Target: 30S ribosome-binding factor RbfA, from Bacteria; sequence, numbered in order from the first residue shown: MSFRHLQMSELIQKGVADIMLKEIDFPKGCLVTVIRVETSKDCKEAKIYISILPNAFIGKILTLFNKRKSFFKHLICKKLSLKHSPEIEFIIENDYDNI
Starting binder, an antibody Fv with each chain numbered in order from its own first residue, VH and then VL: VH: DVQLQESGPSLVKPSQTLSLTCSVTGDSITRHSWSWIRKFPGNRLEYMGYVKSDGKTRYNPSLKSRISITRDTSKNQYYLDLNSVTTEDTATYYCANHRLSYWGQGTLVTVSA VL: DIVLTQSPATLSVTPGNSVSLSCRASQSIDTVLHWYQQKSHESPRLLIKYAEFHASGIPSRFRGRGRGTRFRLSINSVETEDFGMYFCQQSNTFPFTFGGGTKLEIK

Backbone model:
């Protein structure tokens, strides 16, 4: 019970990274990386932290993820053999600015 | 949920170092970047700087020679030190996460003789 | 540094009416602009991130738009709890900077 959400976070992170690699056509010159996933203790909600570079693509990528949220949830369920996907939220975490 | 709380003295004399602590609960400070912001009288906000998840820092150039942000990961705390303060450093000081979606309640620091 | 200029400085409105607040950047910041509300004796509250996306728990009557140097925050059917200060903030270029604020007050 107390560690189930951590195991779920790791599974979702790998699953989302794979989905992004295989199922999403990102705009040319845009790099999207999954940094980590944080899952609520009841495993009903998941925050997916991502990096989007360069900054010019942030709006376009966020729009894409919002429009295709149900698609992501569906693929996560199939990939992880879940009956119900957690509610997901994509959060940008561009931690580093060397410029 | 993440909670932040500032602590430290409310009065500092000119030329001294202003030192504040931010206590973070609900998440480990090693997972995110953490910021200090201040609000001057008259509603002007200034982003002071941040410490990254790897411990590296970045400071507003206006404060570079005077500011230091450090952390103690065992206490889940991070700190602000501002050297050589003047009355113009009187402000309400906030700690916040890097995305500025979680803020402490703010602490007023008055710099006065 | 990127200067954010907010206008008007003060905006008086009767509850139920709609308003629009302006933020202009001294150079392009793409969509990397965020909006905050701050009521008296409270900490800032994130409303809109990346020009148009709601932060968690923000009512749909708040809407953001903009790209480049011109940004707006609209509040449809202002409610009494909406009165206070509104700030824009950019995180496209370090140092991150805030606008001077717009005070939304009852007419």
């Amino acid at each position: 019970m107390s560690f189930r959400h951590l195991q779920m976070s790791e599974l979702i992170q790998k699953g989302v990274a794979d989905i992004m690699l295989k199922e999403i056509d990102f705009p040319k010159g845009c790099l999207v990386t999954v940094i980590r996933v944080e899952t609520s203790k009841d495993c009903k909600e998941a925050k997916i932290y991502i990096s989007i570079l360069p900054n010019a693509f942030i709006g376009k990528i966020l729009t894409l993820f919002n429009k295709r949220k149900s698609f992501f949830k569906h693929l996560i369920c199939k990939k992880l053999s879940l009956k119900h996907s957690p509610e997901i939220e994509f959060i940008i975490e561009n931690d580093y600015d060397n410029i | 949920d993440v909670q932040l709380q500032e602590s430290g003295p409310s009065l500092v004399k000119p030329s001294q170092t202003l030192s504040l602590t931010c206590s973070v609960t609900g998440d480990s400070i090693t997972r995110h970047s953490w910021s200090w912001i201040r609000k001057f009288p008259g509603n002007r906000l200034e982003y002071m700087g941040y410490v990254k998840s790897d411990g590296k820092t970045r400071y507003n150039p206006s404060l570079k020679s005077r500011i230091s942000i450090t952390r103690d990961t065992s206490k889940n705390q991070y700190y602000l030190d501002l050297n050589s303060v003047t009355t113009e450093d009187t402000a309400t000081y906030y700690c916040a996460n890097h995305r500025l979606s979680y803020w402490g309640q703010g602490t007023l620091v008055t710099v006065s003789a | 540094d990127i200067v954010l200029t907010q206008s008007p400085a003060t905006l008086s409105v009767t509850p139920g009416n709609s308003v629009s607040l302006s933020c202009r950047a001294s150079q392009s910041i793409d969509t990397v602009l965020h909006w905050y509300q701050q009521k008296s004796h409270e900490s800032p509250r994130l409303l809109i991130k990346y020009a148009e996306f709601h932060a968690s728990g923000i009512p749909s009557r708040f809407r953001g738009r903009g790209r480049g140097t011109r940004f707006r925050l609209s509040i449809n059917s202002v409610e009494t709890e909406d009165f206070g200060m509104y700030f824009c903030q950019q995180s496209n270029t370090f140092p991150f900077t805030f606008g001077g604020g717009t005070k939304l007050e009852i007419k």

Every structure and every binding outcome described here was computed by a structure prediction model; none was measured in an experiment.

In this binder, VH R58->K was predicted to leave binding essentially unaltered. Position 58 is in CDR-H2, where the parent's arginine packed against the target's D97 and formed a salt bridge with it. The lysine still lay against D97, but its side chain now hydrogen-bonded to the backbone of the target's Y96. Elsewhere, VL D30 picked up a contact with the target's N55. A likely reason for the even result is that both side chains are long and positively charged, which suits an acidic neighbor. The parent was kept.

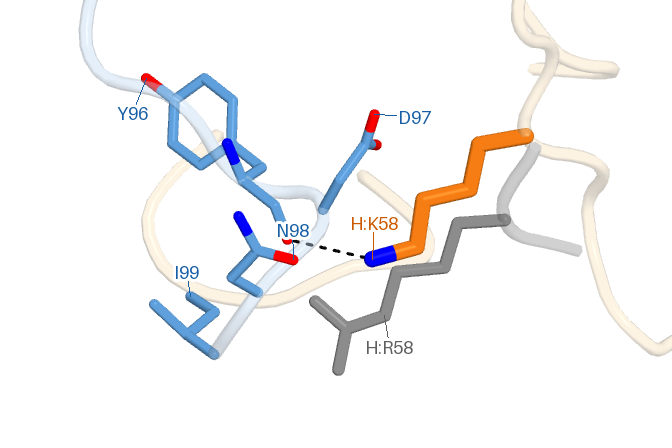
Close-up of VH R58->K, with the old side chain in gray, the new one in orange and the target's Y96, D97, N98 and I99 in blue. The close-ups each come from a single predicted structure, whose polar contacts are dashed; the text goes by what most predictions agree on, which may be fewer bonds.

If the parent was edited by VH D27->Y, it was expected to bind the target far less strongly. D27 belongs to CDR-H1 and sat near the target's E38, a pairing of two negative charges that should repel mildly. Removing one of them might have been expected to help. Instead, the model could no longer place the binder on the target with any confidence, so there were no new contacts to read. The old contact does not explain the size of the loss; D27 may matter in some way that a list of contacts cannot show. The parent stayed as it was.

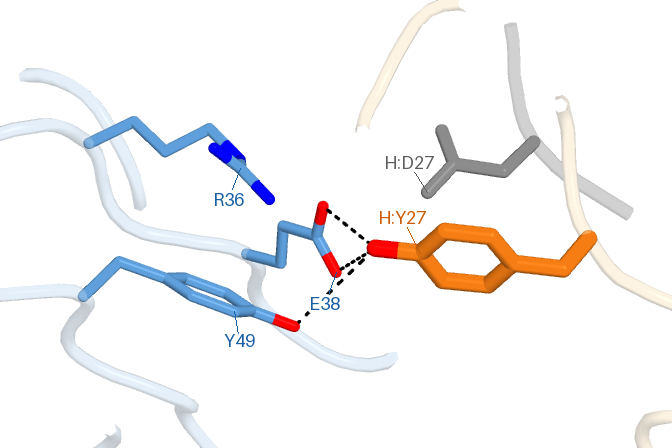
Close-up of VH D27->Y, with the target's R36, E38 and Y49.

Looking at VL S91->R, the predicted binding verdict was neutral. This CDR-L3 serine had no lasting contact with the target, and neither did the arginine that replaced it. Some contacts on the other chain did disappear: the hydrogen bond from the backbone of VH R31 to the target's R36, the packing of VH H32 on Y49, and that of VH R58 on D97. Why those losses cost nothing overall is not clear from the contacts. The parent was not replaced.

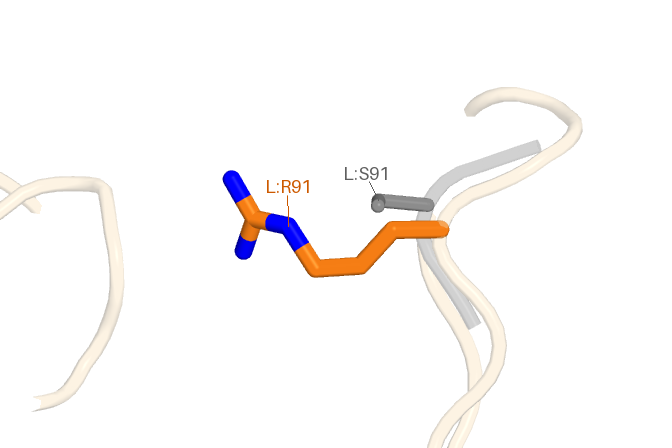
Close-up of VL S91->R, where no target residue is close enough to be drawn.

In this binder, VH R31->F / VL Y50->I was predicted to reduce binding severely. In the parent, R31 of CDR-H1 made a hydrogen bond through its backbone to the target's R36, while Y50 of CDR-L2 packed on I58, L62 and I92, a greasy part of the target. With both swaps in place, the model found no dependable way to dock the two partners. One possible factor is that isoleucine, though nonpolar, is smaller than tyrosine and lacks its aromatic ring. The two changes came together, however, so the damage cannot be assigned to either. The parent carried on unchanged.

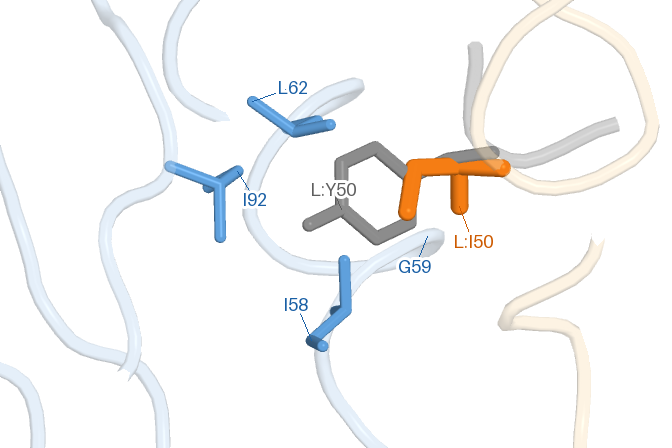
Close-up of VL Y50->I, one of the two swaps in this candidate, with the target's I58, G59, L62 and I92.

If the parent was edited by VH S53->G / VL F53->N, it was predicted to bind the target far less strongly. The two positions share a number but lie on different chains. VH S53, in CDR-H2, had no steady contact with the target. VL F53, in CDR-L2, packed on G59, L62 and T63. In the double swap, the predicted docking fell apart. Asparagine is polar and smaller than phenylalanine, so it would be a poorer partner for L62, which may have contributed. The glycine was never tested alone, and its share is unknown. The parent remained in place.

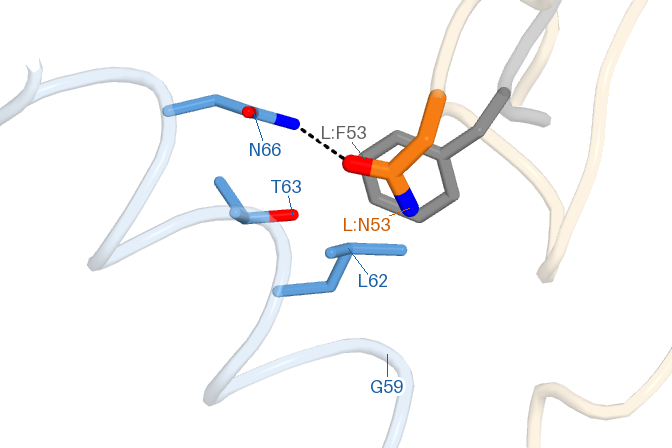
Close-up of VL F53->N, one of the two swaps in this candidate, with the target's G59, L62, T63 and N66.

Looking at VH H98->K / VL T93->R, the predicted binding verdict was favorable, a plain improvement. H98, in CDR-H3, had only grazed the target's N94; the lysine packed on Y96 instead. T93, in CDR-L3, had no steady contact, and the arginine gained none. Lysine brings a positive charge to a stretch of target that includes D95 and D97, which may have helped. Since the swaps were made together, the gain belongs to the pair. Both were carried forward, and this candidate became the new parent.

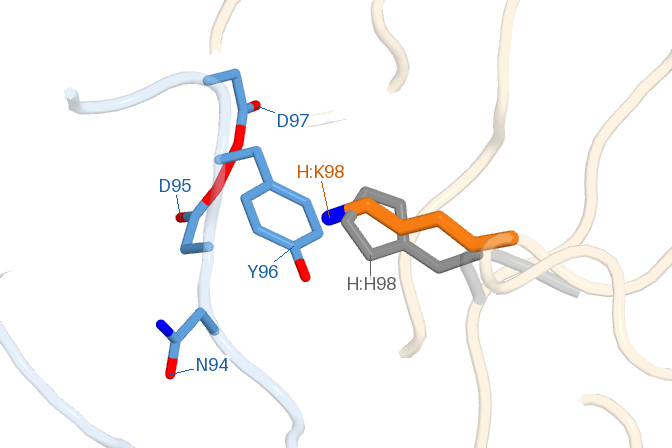
Close-up of VH H98->K, one of the two swaps in this candidate, with the target's N94, D95, Y96 and D97.

In this binder, VH R58->S / VL V32->E was predicted to reduce binding drastically. In the new parent, R58 lightly touched the target's Y96 and D97, and V32 of CDR-L1 packed on N55. After the swaps, no trustworthy arrangement of the complex emerged. Serine gives up a positive charge near D97, and glutamate puts a charge where a small nonpolar side chain had been; either could have hurt, and the pair does not say which did. The parent kept its arginine and valine.

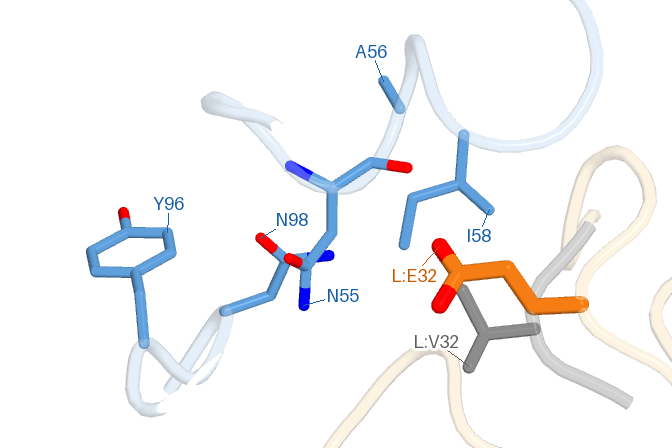
Close-up of VL V32->E, one of the two swaps in this candidate, with the target's N55, A56, I58, Y96 and N98.

If the parent was edited by VH Y50->F / VH Y102->W, it was expected to bind the target just as strongly. Y50, in CDR-H2, had a hydrogen bond to the target's D97, which phenylalanine, lacking the hydroxyl group, could not keep. Y102, in CDR-H3, had brushed K47, and the tryptophan held no steady contact. A hydrogen bond between VH H32 and the target's R36 vanished as well. The even outcome suggests that these contacts added little to the predicted binding, although one swap may have offset the other. The parent was retained.

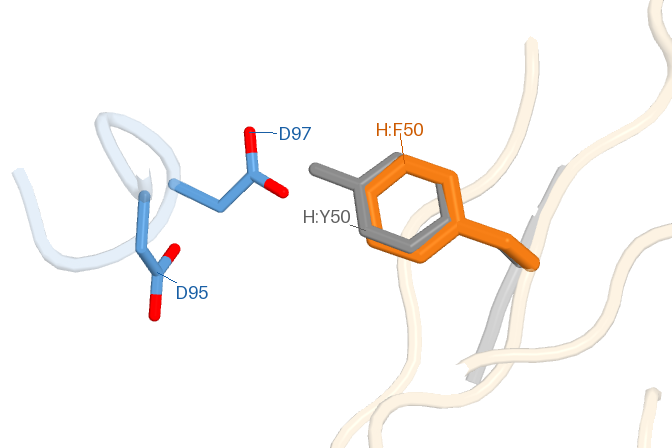
Close-up of VH Y50->F, one of the two swaps in this candidate, with the target's D95 and D97.

Looking at VH R99->Y / VL D30->S, the predicted binding verdict was neutral. R99, in CDR-H3, packed on the target's I91 and formed a salt bridge with E93. The tyrosine packed on E93 and hydrogen-bonded to the backbone of N94. In CDR-L1, D30 had packed on A56, while the serine only skimmed N55 and A56. Tyrosine can both pack and hydrogen-bond, which may be how it made up for the lost charge. Neither swap was carried forward.

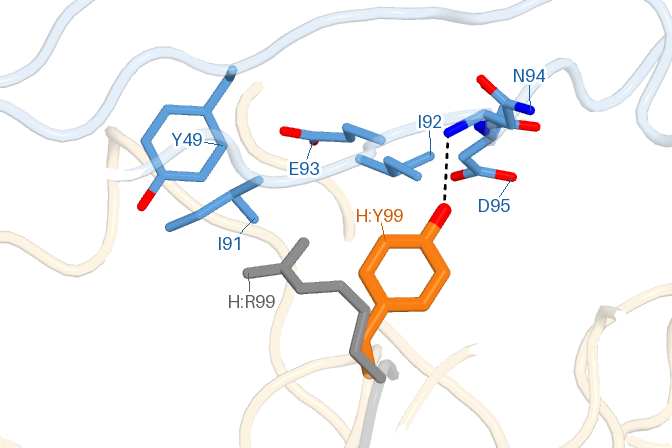
Close-up of VH R99->Y, one of the two swaps in this candidate, with the target's Y49, I91, I92, E93, N94 and D95.

In this binder, VH R58->K, now made alongside K98 and VL R93, was predicted to leave binding about where it was. The parent's arginine touched the target's Y96 and D97 only lightly, and the lysine did much the same with D97 and N98. Meanwhile, VH K98 gained a hydrogen bond to the backbone of N94. As on the starting binder, the shared positive charge probably explains why the two residues were interchangeable. The parent kept R58.

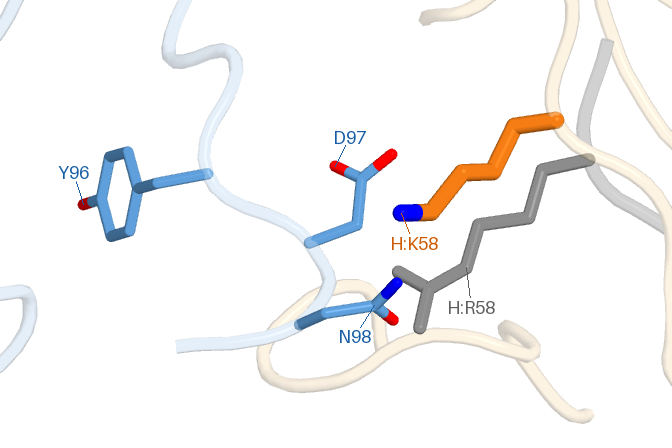
Close-up of VH R58->K in the updated parent, with the target's Y96, D97 and N98.

If the parent was edited by VH R99->V / VL T31->V, it was predicted to bind the target less strongly. The arginine's packing on I91 and its salt bridge with E93 gave way to a faint touch on I92. In CDR-L1, T31 had grazed G59, whereas the valine packed on I58. VH H32 and K98 also gained hydrogen bonds, to the target's E38 and to the backbone of N94, yet the result was still worse. A valine side chain can neither pair with a charge nor hydrogen-bond, which may be why it did poorly beside E93. The VL swap could have played a part too. The parent was left alone.

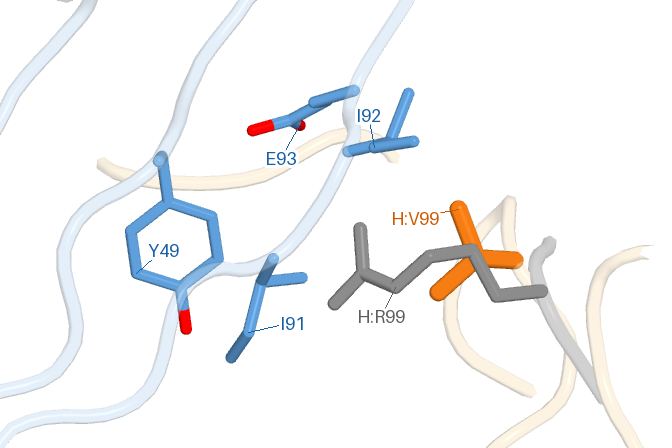
Close-up of VH R99->V, one of the two swaps in this candidate, with the target's Y49, I91, I92 and E93.

Looking at VL V32->L / VL F53->L, the predicted binding verdict was strongly unfavorable. L32 kept the packing on N55 and added I58. L53 held on to L62 but lost T63, which the phenylalanine had also covered. On the other chain, the salt bridge between VH K52 and the target's D97 was gone. Leucine is nonpolar but has no aromatic ring, so it may not replace phenylalanine well here. Even so, the modest change in contacts does not account for so large a drop, and the swaps were not separated. The parent held its place.

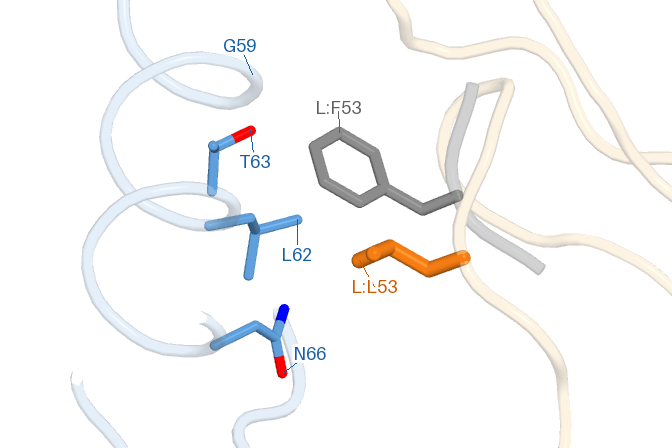
Close-up of VL F53->L, one of the two swaps in this candidate, with the target's G59, L62, T63 and N66.

In this binder, VH R31->K / VH K52->R was predicted not to alter binding appreciably. R31 had made a backbone hydrogen bond to the target's R36 and a salt bridge with E38; K31 kept only the first. In CDR-H2, K52 had formed a salt bridge with D97, and R52 instead hydrogen-bonded to the backbone of Y96. Both positions stayed positively charged near acidic residues, which fits the steady result. The parent did not change.

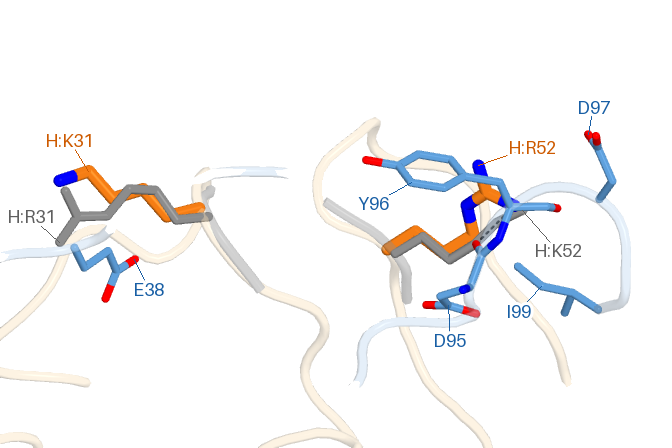
Close-up of VH K52->R and VH R31->K, with the target's E38, D95, Y96, D97 and I99.

If the parent was edited by VL D30->Y, it was predicted to bind the target more strongly, by a plain margin. The aspartate in CDR-L1 had packed on A56 alone; the tyrosine packed on both N55 and A56. Its larger, aromatic side chain offers more surface for packing, a reasonable explanation for the gain. As this was a single swap, the predicted improvement can be credited to it. Y30 was carried forward in a new parent, together with VH K98 and VL R93.

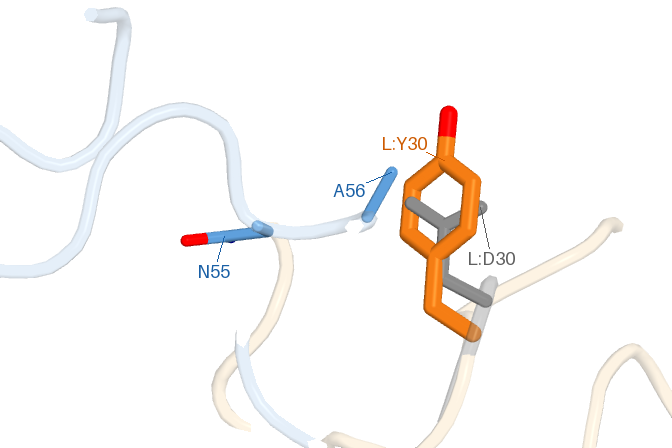
Close-up of VL D30->Y, with the target's N55 and A56.

Looking at VL Y50->N, the predicted binding verdict was unfavorable. The tyrosine had packed on I58, L62 and I92, and the asparagine reached only L62. A smaller, more polar side chain is a weaker match for those nonpolar residues, which probably accounts for the loss. Here the swap stood alone, so the cost can be tied to position 50. The parent kept its tyrosine.

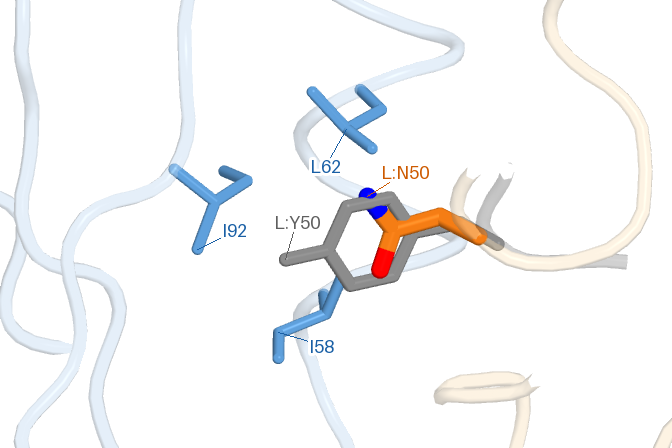
Close-up of VL Y50->N, with the target's I58, L62 and I92.

The best design overall was therefore the parent carrying VH H98->K, VL T93->R and VL D30->Y. It was predicted to bind far better than the starting binder, with moderate confidence in the modelled interface.

Final binder, VH and then VL: VH: DVQLQESGPSLVKPSQTLSLTCSVTGDSITRHSWSWIRKFPGNRLEYMGYVKSDGKTRYNPSLKSRISITRDTSKNQYYLDLNSVTTEDTATYYCANKRLSYWGQGTLVTVSA VL: DIVLTQSPATLSVTPGNSVSLSCRASQSIYTVLHWYQQKSHESPRLLIKYAEFHASGIPSRFRGRGRGTRFRLSINSVETEDFGMYFCQQSNRFPFTFGGGTKLEIK

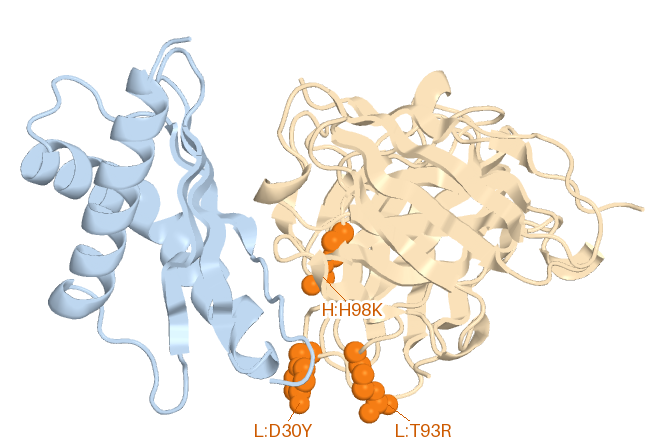
The whole final complex, with the target in pale blue, the binder in pale orange, and the side chains that differ from the start (VH K98, VL R93 and VL Y30) as orange spheres.

Taken together, the predictions favor a binder with two kinds of surface. VL should meet the target's N55 to N66 stretch and I92 with packing side chains. Tyrosine is the clear preference at VL 30 and is better than asparagine at VL 50. Phenylalanine at VL 53 and valine at VL 32 look worth keeping, though their replacements were tried only in pairs.

VH should bring positive charge to the acidic residues E38, E93, D95 and D97. Arginine and lysine were interchangeable at VH 58, and appeared so at VH 31 and 52 when swapped together. Lysine at VH 98 is favored, but its gain came jointly with VL R93, which touched nothing in the model. At VH 99, arginine or tyrosine seems suitable, and valine is best avoided. VH D27 should be left alone, even though its contact with E38 does not show why.